Side-chain swaps in a nanobody against a bacterial enamine/imine deaminase

The target, a bacterial enamine/imine deaminase, has the sequence: MIERIETGERSSKIVKHNGVVYLTGQVAEGDTIQEQVQTCLDKIDALLIQAGSSREQMLRVTVWLADMDDFAGLNEVWNAWVPTGHAPARACVNAKLARDVLKVEFMVDAAYE

The starting binder, a nanobody of 123 residues, has the sequence: EVQLVESGGGLVQAGGSLRLFCAASGFTDDKHLDAWLRQAPGKRREWVATIIDEEDITYADSVKDRFTISRDNAKNTVSLQMNSLKPEDTAIYFCARYNLRNRKPKNGRSLYWGQGTQVTVSS

This is the structural model for those sequences.
């Protein structure tokens, strides 16, 4: 059974199927990469709890950066956030994002029971 | 030592109201996410509401417009006001707290739970 939570016209915030949670892409406002990353991670925490998951249960994380010069700033916040011994499979690449003000976007898949 | 303790549960008639409280102690003065979840007999635990701050509050569709989550940082309490209660709201209600700045959760724990408080809604 596919469970969809907070389903809008173009996307659901959470999709659950066969032990896997798929979160919609997360973006945030903020003047710096660190602010946008921290706000995105706060939103991810909230969605994971809503979905019956947690940081320790993340499987795959895809990160898109508008400017790869922000890689160090992203990692500063990310490394402080990730639970020791439970880092997800992460990929981080450059991409043009949907709006010019966005510096980062996250896509998270996690396990749930 | 960190603790979450729920209170305010009880028996209430359908259509009635009840207010739950969650007292938090032993937590650092970091940014926290607070949530209410519930578990009905024979069902899995389900999420009810989350508060991060006054502008970041969310509710499950089943309780939207009937339940209100709030937080009093001075008293270190989280509340759930439940109005227009239905028999389907009968469950054990748990508060949960997540430290949003926890870099290295000990024993893999990033989420803390209370013991739960029973809410029974009679028809």
């Amino acid at each position: 059974m596919i469970e969809r939570i907070e389903t809008g016209e173009r996307s659901s915030k959470i999709v659950k199927h066969n032990g896997v949670v798929y979160l919609t892409g997360q973006v945030a406002e903020g003047d710096t990469i660190q602010e946008q990353v921290q706000t995105c991670l706060d939103k991810i925490d909230a969605l994971l709890i809503q979905a019956g998951s947690s940081r320790e249960q993340m499987l795959r994380v895809t990160v898109w950066l508008a400017d790869m010069d922000d890689f160090a700033g992203l990692n500063e916040v990310w490394n402080a956030w990730v639970p020791t011994g439970h880092a997800p499979a992460r990929a981080c690449v450059n991409a043009k994002l949907a709006r010019d003000v966005l510096k980062v976007e996250f896509m998270v898949d996690a396990a749930y029971e | 030592e960190v603790q979450l303790v729920e209170s305010g549960g009880g028996l209430v008639q359908a259509g009635g109201s009840l207010r739950l409280f969650c007292a938090a102690s032993g937590f650092t003065d970091d940014k926290h996410l607070d949530a209410w979840l519930r578990q009905a007999p024979g069902k899995r635990r389900e999420w009810v509401a989350t508060i991060i701050d006054e502008e970041d509050i969310t509710y499950a569709d089943s309780v939207k417009d009937r339940f209100t989550i709030s937080r009093d940082n001075a008293k270190n309490t989280v509340s759930l006001q439940m109005n227009s209660l239905k028999p389907e709201d009968t469950a054990i209600y748990f508060c949960a707290r997540y430290n949003l700045r926890n870099r290295k959760p000990k024993n893999g724990r990033s989420l803390y739970w209370g013991q739960g408080t029973q809410v029974t809604v009679s028809s």

Residues are numbered sequentially along each chain, not by an antibody scheme. Every structure and every effect on binding described here is computed, not measured.

The site is largely helical. The target's Ala46 and Ile49 form a small hydrophobic patch among its charged Asp42, Asp45, Arg55 and Glu56. In the starting design, the binder covers this patch with Leu33 from its first binding loop, CDR1, and Tyr98 and Leu111 from its third, CDR3. The binder's Lys31 and Arg101 form salt bridges with target Asp42, while its framework residues Trp47 and Arg44 meet target Gln50 and Glu113, respectively. Below, residues belong to the binder unless assigned to the target.

1. The mutant with Arg103→Ser and Gly108→Ile is predicted to bind about as well as the starting design. In CDR3, Arg103 rests against target Ala80 and Gly108 grazes target Glu56, whereas neither replacement holds a contact. New hydrogen bonds, from the Leu100 backbone to target Gln38 and from Lys106 to the backbone of target Asn79, may offset the loss. Neither swap is kept.

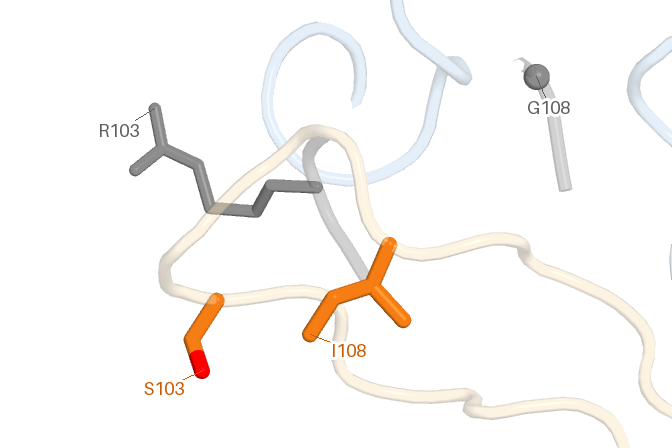
Arg103→Ser and Gly108→Ile, with the old binder laid onto the new pose, old side chains gray and new ones orange; target residues, blue in other close-ups, are too distant to appear. Throughout, dashed lines are the polar contacts of just the one model drawn; the text counts only contacts that most of the models share.

2. Versus the starting design, the mutant with Pro105→Asp and Arg109→Asn is predicted to be the stronger binder. Asp105 gives up the proline's contact with target Pro83, and position 109 brushes target Glu56 both before and after. These contacts do not explain the gain, and neither CDR3 swap can be credited alone. Both are carried forward.

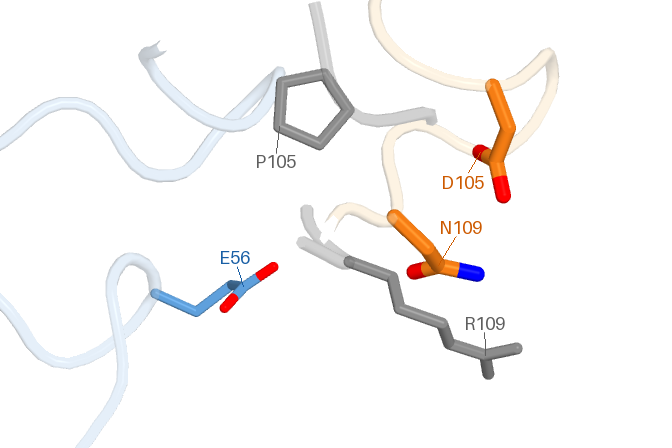
Pro105→Asp and Arg109→Asn near target Glu56, with the old binder laid onto the new pose.

3. With Lys31→Tyr, predicted binding falls sharply. In the best design so far, Lys31 of CDR1 no longer has a steady partner. Tyrosine makes a hydrogen bond to target Asp42, but Arg101 loses its salt bridge to that carboxylate and Arg44 lets go of target Glu113. The new bond may displace a more valuable one. Lys31 stays.

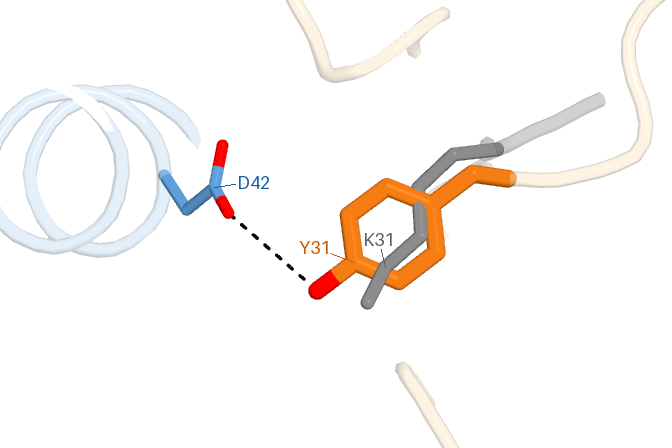
Lys31→Tyr with target Asp42.

4. The mutant with Arg101→Phe and Asn109→Arg is expected to bind worse than the best design so far. Arg101 in CDR3 lies along target Gln38 and pairs with target Asp42; the uncharged phenylalanine only skims the glutamine. Restoring Arg109 removes a faint contact with target Glu56. The lost salt bridge is a plausible cause, though the swaps are not separated here. Both are dropped.

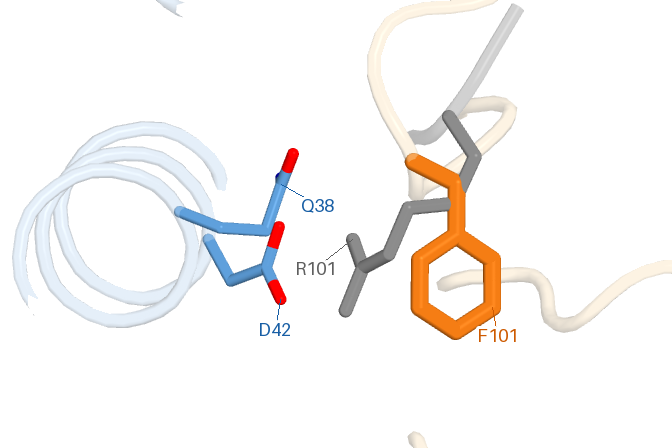
Arg101→Phe with target Gln38 and Asp42.

5. Versus the best design so far, the Leu111→Ala mutant is modelled as a far weaker binder. Leu111 in CDR3 sits against target Ile49, and with alanine the binder cannot be placed reliably. A methyl group is probably too short to cover the hydrophobic patch. Leu111 is retained.

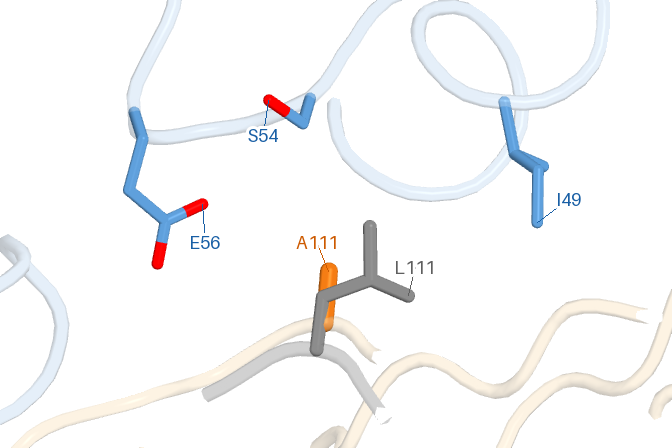
Leu111→Ala with target Ile49, Ser54 and Glu56.

6. With Gly108→Pro and Leu111→Ala together, computed binding goes down. Position 108 loses its light touch on target Glu56, and position 111 its packing on target Ile49. The binder shifts: Thr58 gains a hydrogen bond to target Gln50, Tyr98 trades target Asp45 for target Ile49, and Leu37 and Arg44 lose their packing. This rearrangement apparently cannot make up for the leucine, and neither swap is kept.

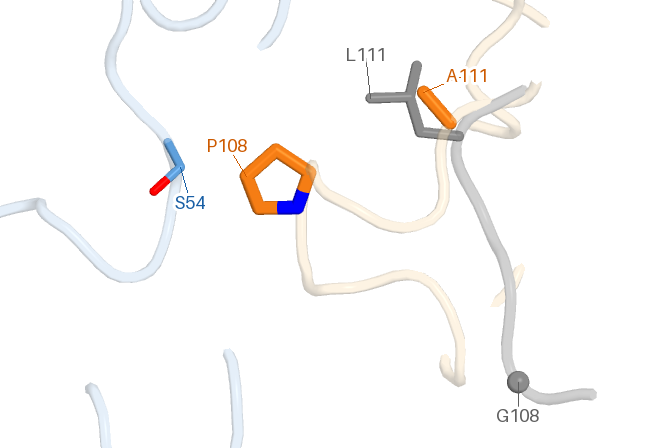
Gly108→Pro and Leu111→Ala near target Ser54, with the old binder laid onto the new pose.

7. The Arg101→His mutant is predicted to bind worse. Histidine preserves the packing against target Gln38 but, being shorter and mostly neutral, makes no salt bridge with target Asp42. Packing alone therefore seems insufficient at this position. Arg101 stays.

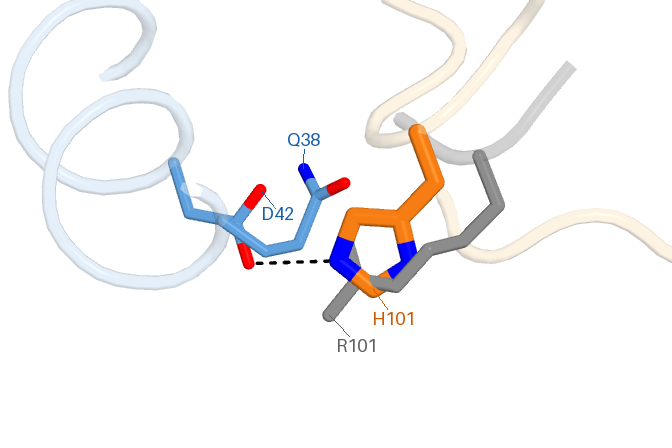
Arg101→His with target Gln38 and Asp42.

8. Against the best design so far, the Asn102→Gly mutant is computed to be the weaker binder. Asn102 in CDR3 grazes target Ala80; glycine adds equally faint contacts with target Arg55 and Trp81, while Arg44 loses its hydrogen bond to the backbone of target Glu113. Glycine may make the loop more flexible and so costlier to order. The swap is dropped.

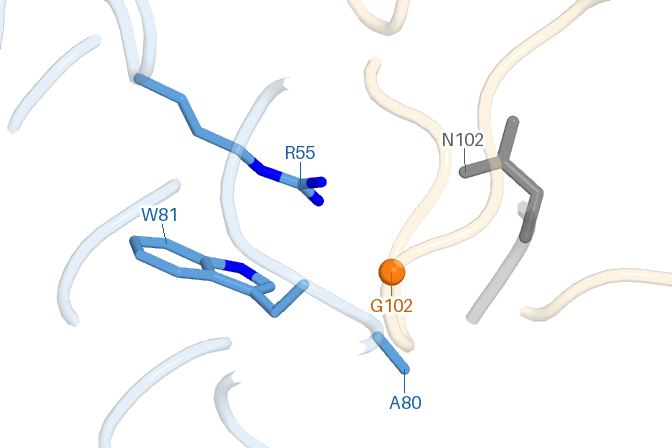
Asn102→Gly with target Arg55, Ala80 and Trp81, the old binder laid onto the new pose.

9. With Tyr98→Phe, predicted binding drops steeply. Tyr98 lies against target Asp45 and Arg55 and hydrogen-bonds to the latter's backbone. Phenylalanine lacks only the hydroxyl, yet the mutant finds no dependable pose, which suggests that this position needs a polar tip. The swap is not kept.

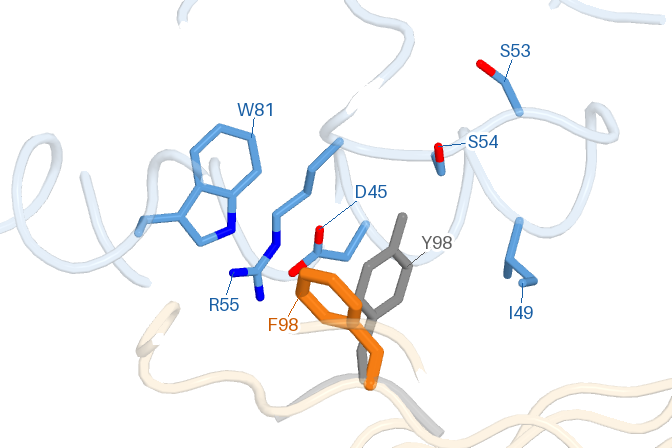
Tyr98→Phe laid onto the earlier pose, among target residues including Asp45, Ile49 and Arg55.

10. The mutant with Tyr98→Arg and Ser110→Lys is expected to bind better. Arg98 still lies against target Arg55, despite their like charges, and forms a salt bridge with target Glu56. Ser110, also in CDR3, packs against that arginine and hydrogen-bonds to that glutamate, whereas Lys110 only brushes the glutamate. Hydrogen bonds from Arg44 and Asn99 are lost too. The new salt bridge may outweigh these costs, but neither swap is tested alone. Both are carried forward.

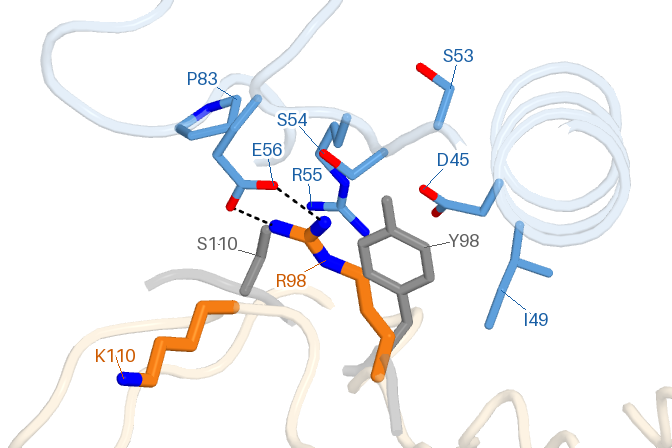
Tyr98→Arg and Ser110→Lys among target residues including Asp45, Arg55 and Glu56.

11. Versus the best design so far, the mutant with Ala35→Arg and Arg101→Tyr is predicted to be much the weaker binder. Ala35 of CDR1 sits just within reach of target Ile49, and Arg101 pairs with target Asp42. The mutant has no trustworthy pose, so its contacts are unknown. A bulky charge beside the hydrophobic patch, the missing salt bridge, or both could be responsible. Both swaps are dropped.

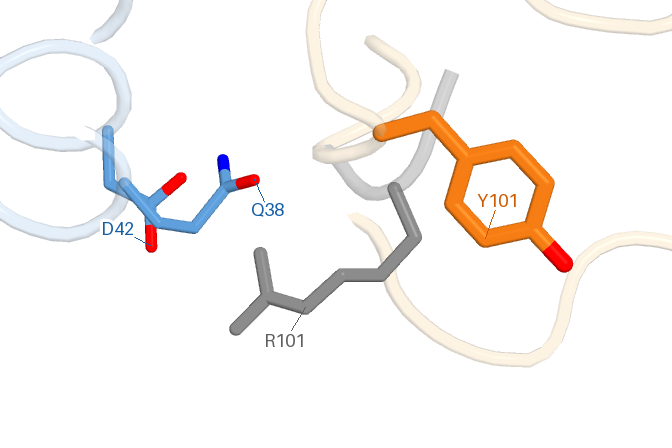
Arg101→Tyr laid onto the earlier pose, with target Gln38 and Asp42.

12. With Gly108→Glu, modelled binding goes up. Neither residue holds a contact with the target. Elsewhere, Arg44 regains its hydrogen bond to the backbone of target Glu113, and Leu37 leaves target Ile49. The contacts give no clear explanation, though an effect on the shape of CDR3 is possible. Glu108 is carried forward.

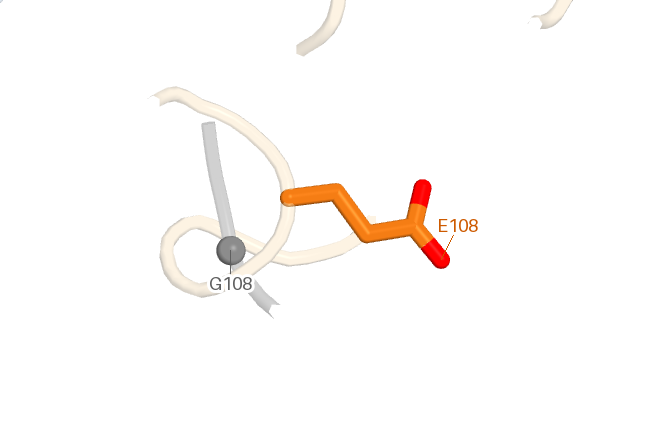
Gly108→Glu, with no target residue near enough to draw.

13. The Asp29→Ser mutant is predicted to bind better. This CDR1 position has no lasting target contact in either form, so the effect is presumably indirect. Leu37 returns to target Ile49, and Asn109 gains a hydrogen bond to the backbone of target Trp81 and packing against target Pro83, while Arg44 again loses its hydrogen bond. Ser29 is carried forward.

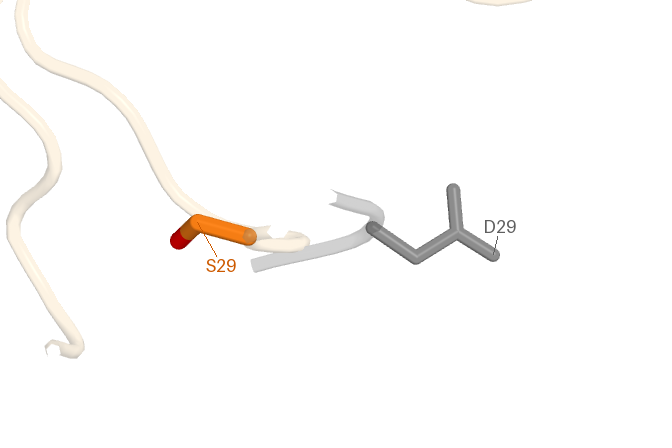
Asp29→Ser, with the old binder laid onto the new pose and no target residue near enough to draw.

14. Against the best design so far, the Asn102→Pro mutant is computed to be about as good a binder. Asparagine lightly touches target Arg55, Ala80 and Trp81, whereas proline settles against the tryptophan. The loop seems to tolerate the rigid ring without profiting from it. Asn102 stays.

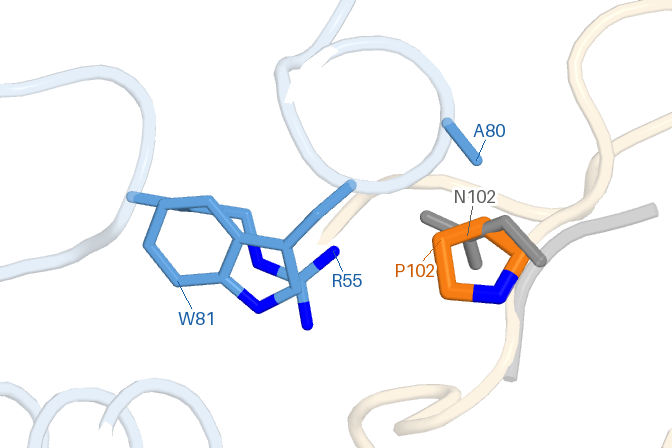
Asn102→Pro with target Arg55, Ala80 and Trp81.

15. With Arg101→Ser, predicted binding falls greatly. Serine keeps neither the packing on target Gln38 nor the salt bridge with target Asp42. Histidine, which kept the packing in an earlier design, cost less, so both reach and charge probably matter. Arg101 is retained.

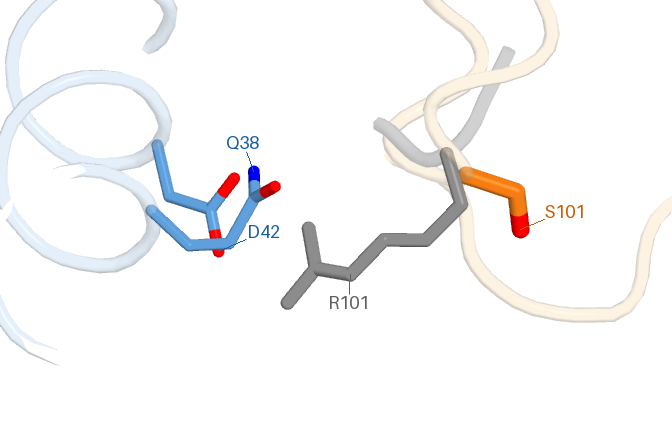
Arg101→Ser with target Gln38 and Asp42.

16. The mutant with Arg98→Tyr and Asn109→Glu is expected to bind far worse. It replaces the salt-bridge partner of target Glu56 and an asparagine that engages target Arg55, Trp81 and Pro83, and no reliable pose results. Tyr98 served in earlier designs, which casts some suspicion on Glu109, but its neighbors have since changed and the effects cannot be separated. Neither swap is kept.

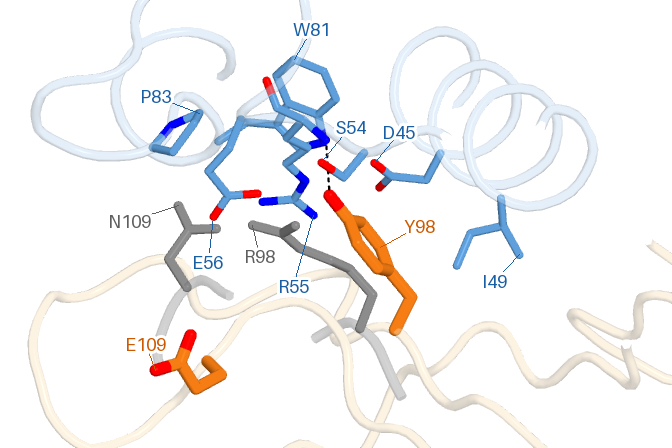
Arg98→Tyr and Asn109→Glu among target residues including Arg55, Glu56, Trp81 and Pro83.

17. Versus the best design so far, the Lys31→Arg mutant is modelled as the weaker binder. Lysine scarcely reaches target Asp42, while arginine forms a salt bridge with it. Arg101, however, loses both that aspartate and target Gln38, and Asn109 loses its bond to target Trp81. New contacts from Asn102 apparently do not compensate. As with tyrosine, position 31 seems to compete with Arg101. Lys31 stays.

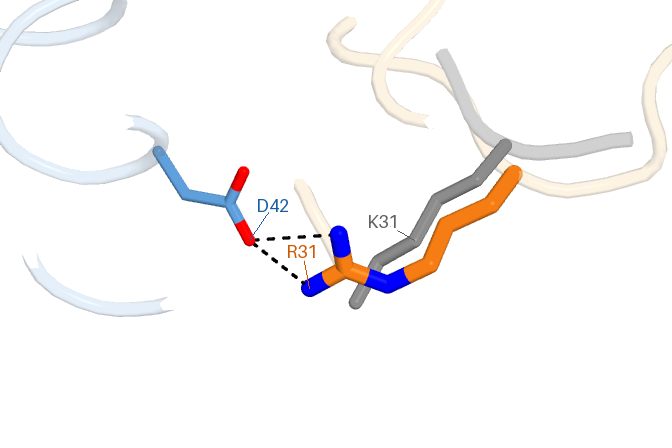
Lys31→Arg with target Asp42.

The best design overall is mutant 13, which carries Asp29→Ser, Tyr98→Arg, Pro105→Asp, Gly108→Glu, Arg109→Asn and Ser110→Lys. It is predicted to bind far better than the starting design, and its interface is modelled with confidence.

Its sequence is: EVQLVESGGGLVQAGGSLRLFCAASGFTSDKHLDAWLRQAPGKRREWVATIIDEEDITYADSVKDRFTISRDNAKNTVSLQMNSLKPEDTAIYFCARRNLRNRKDKNENKLYWGQGTQVTVSS

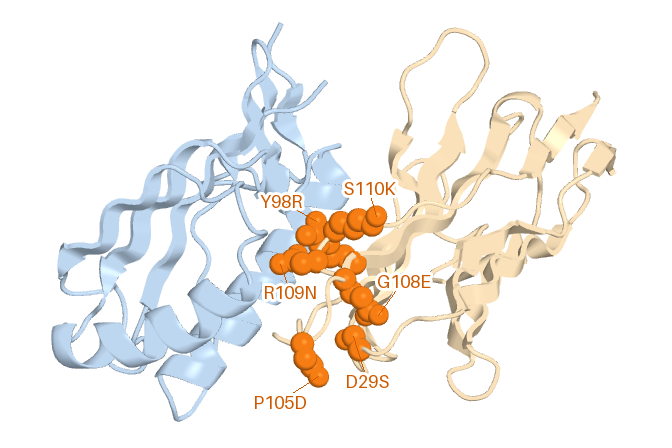
The final complex, with the target pale blue, the binder pale orange and the side chains that differ from the start as orange spheres.

Against this target, the predictions favor a hydrophobic center flanked by salt bridges. The binder's Leu33, Ala35, Leu37 and Leu111 surround target Ile49, with Trp47 against target Gln50 and Leu100 against target Asp45. Position 101 does best with arginine, which lies along target Gln38 and reaches target Asp42. Position 98 favors a long side chain with a polar tip, best of all arginine paired with target Glu56, in the company of Lys110. Asn109 and the Asn99 backbone supply hydrogen bonds to target Arg55, and Ser29 and Glu108 help without steady contacts of their own.

The predictions disfavor shortening Leu111 to alanine, phenylalanine at 98, glycine at 102, and every replacement tried for Arg101. They also disfavor side chains at 31 that take target Asp42 away from Arg101: a new contact has to be weighed against the one it displaces.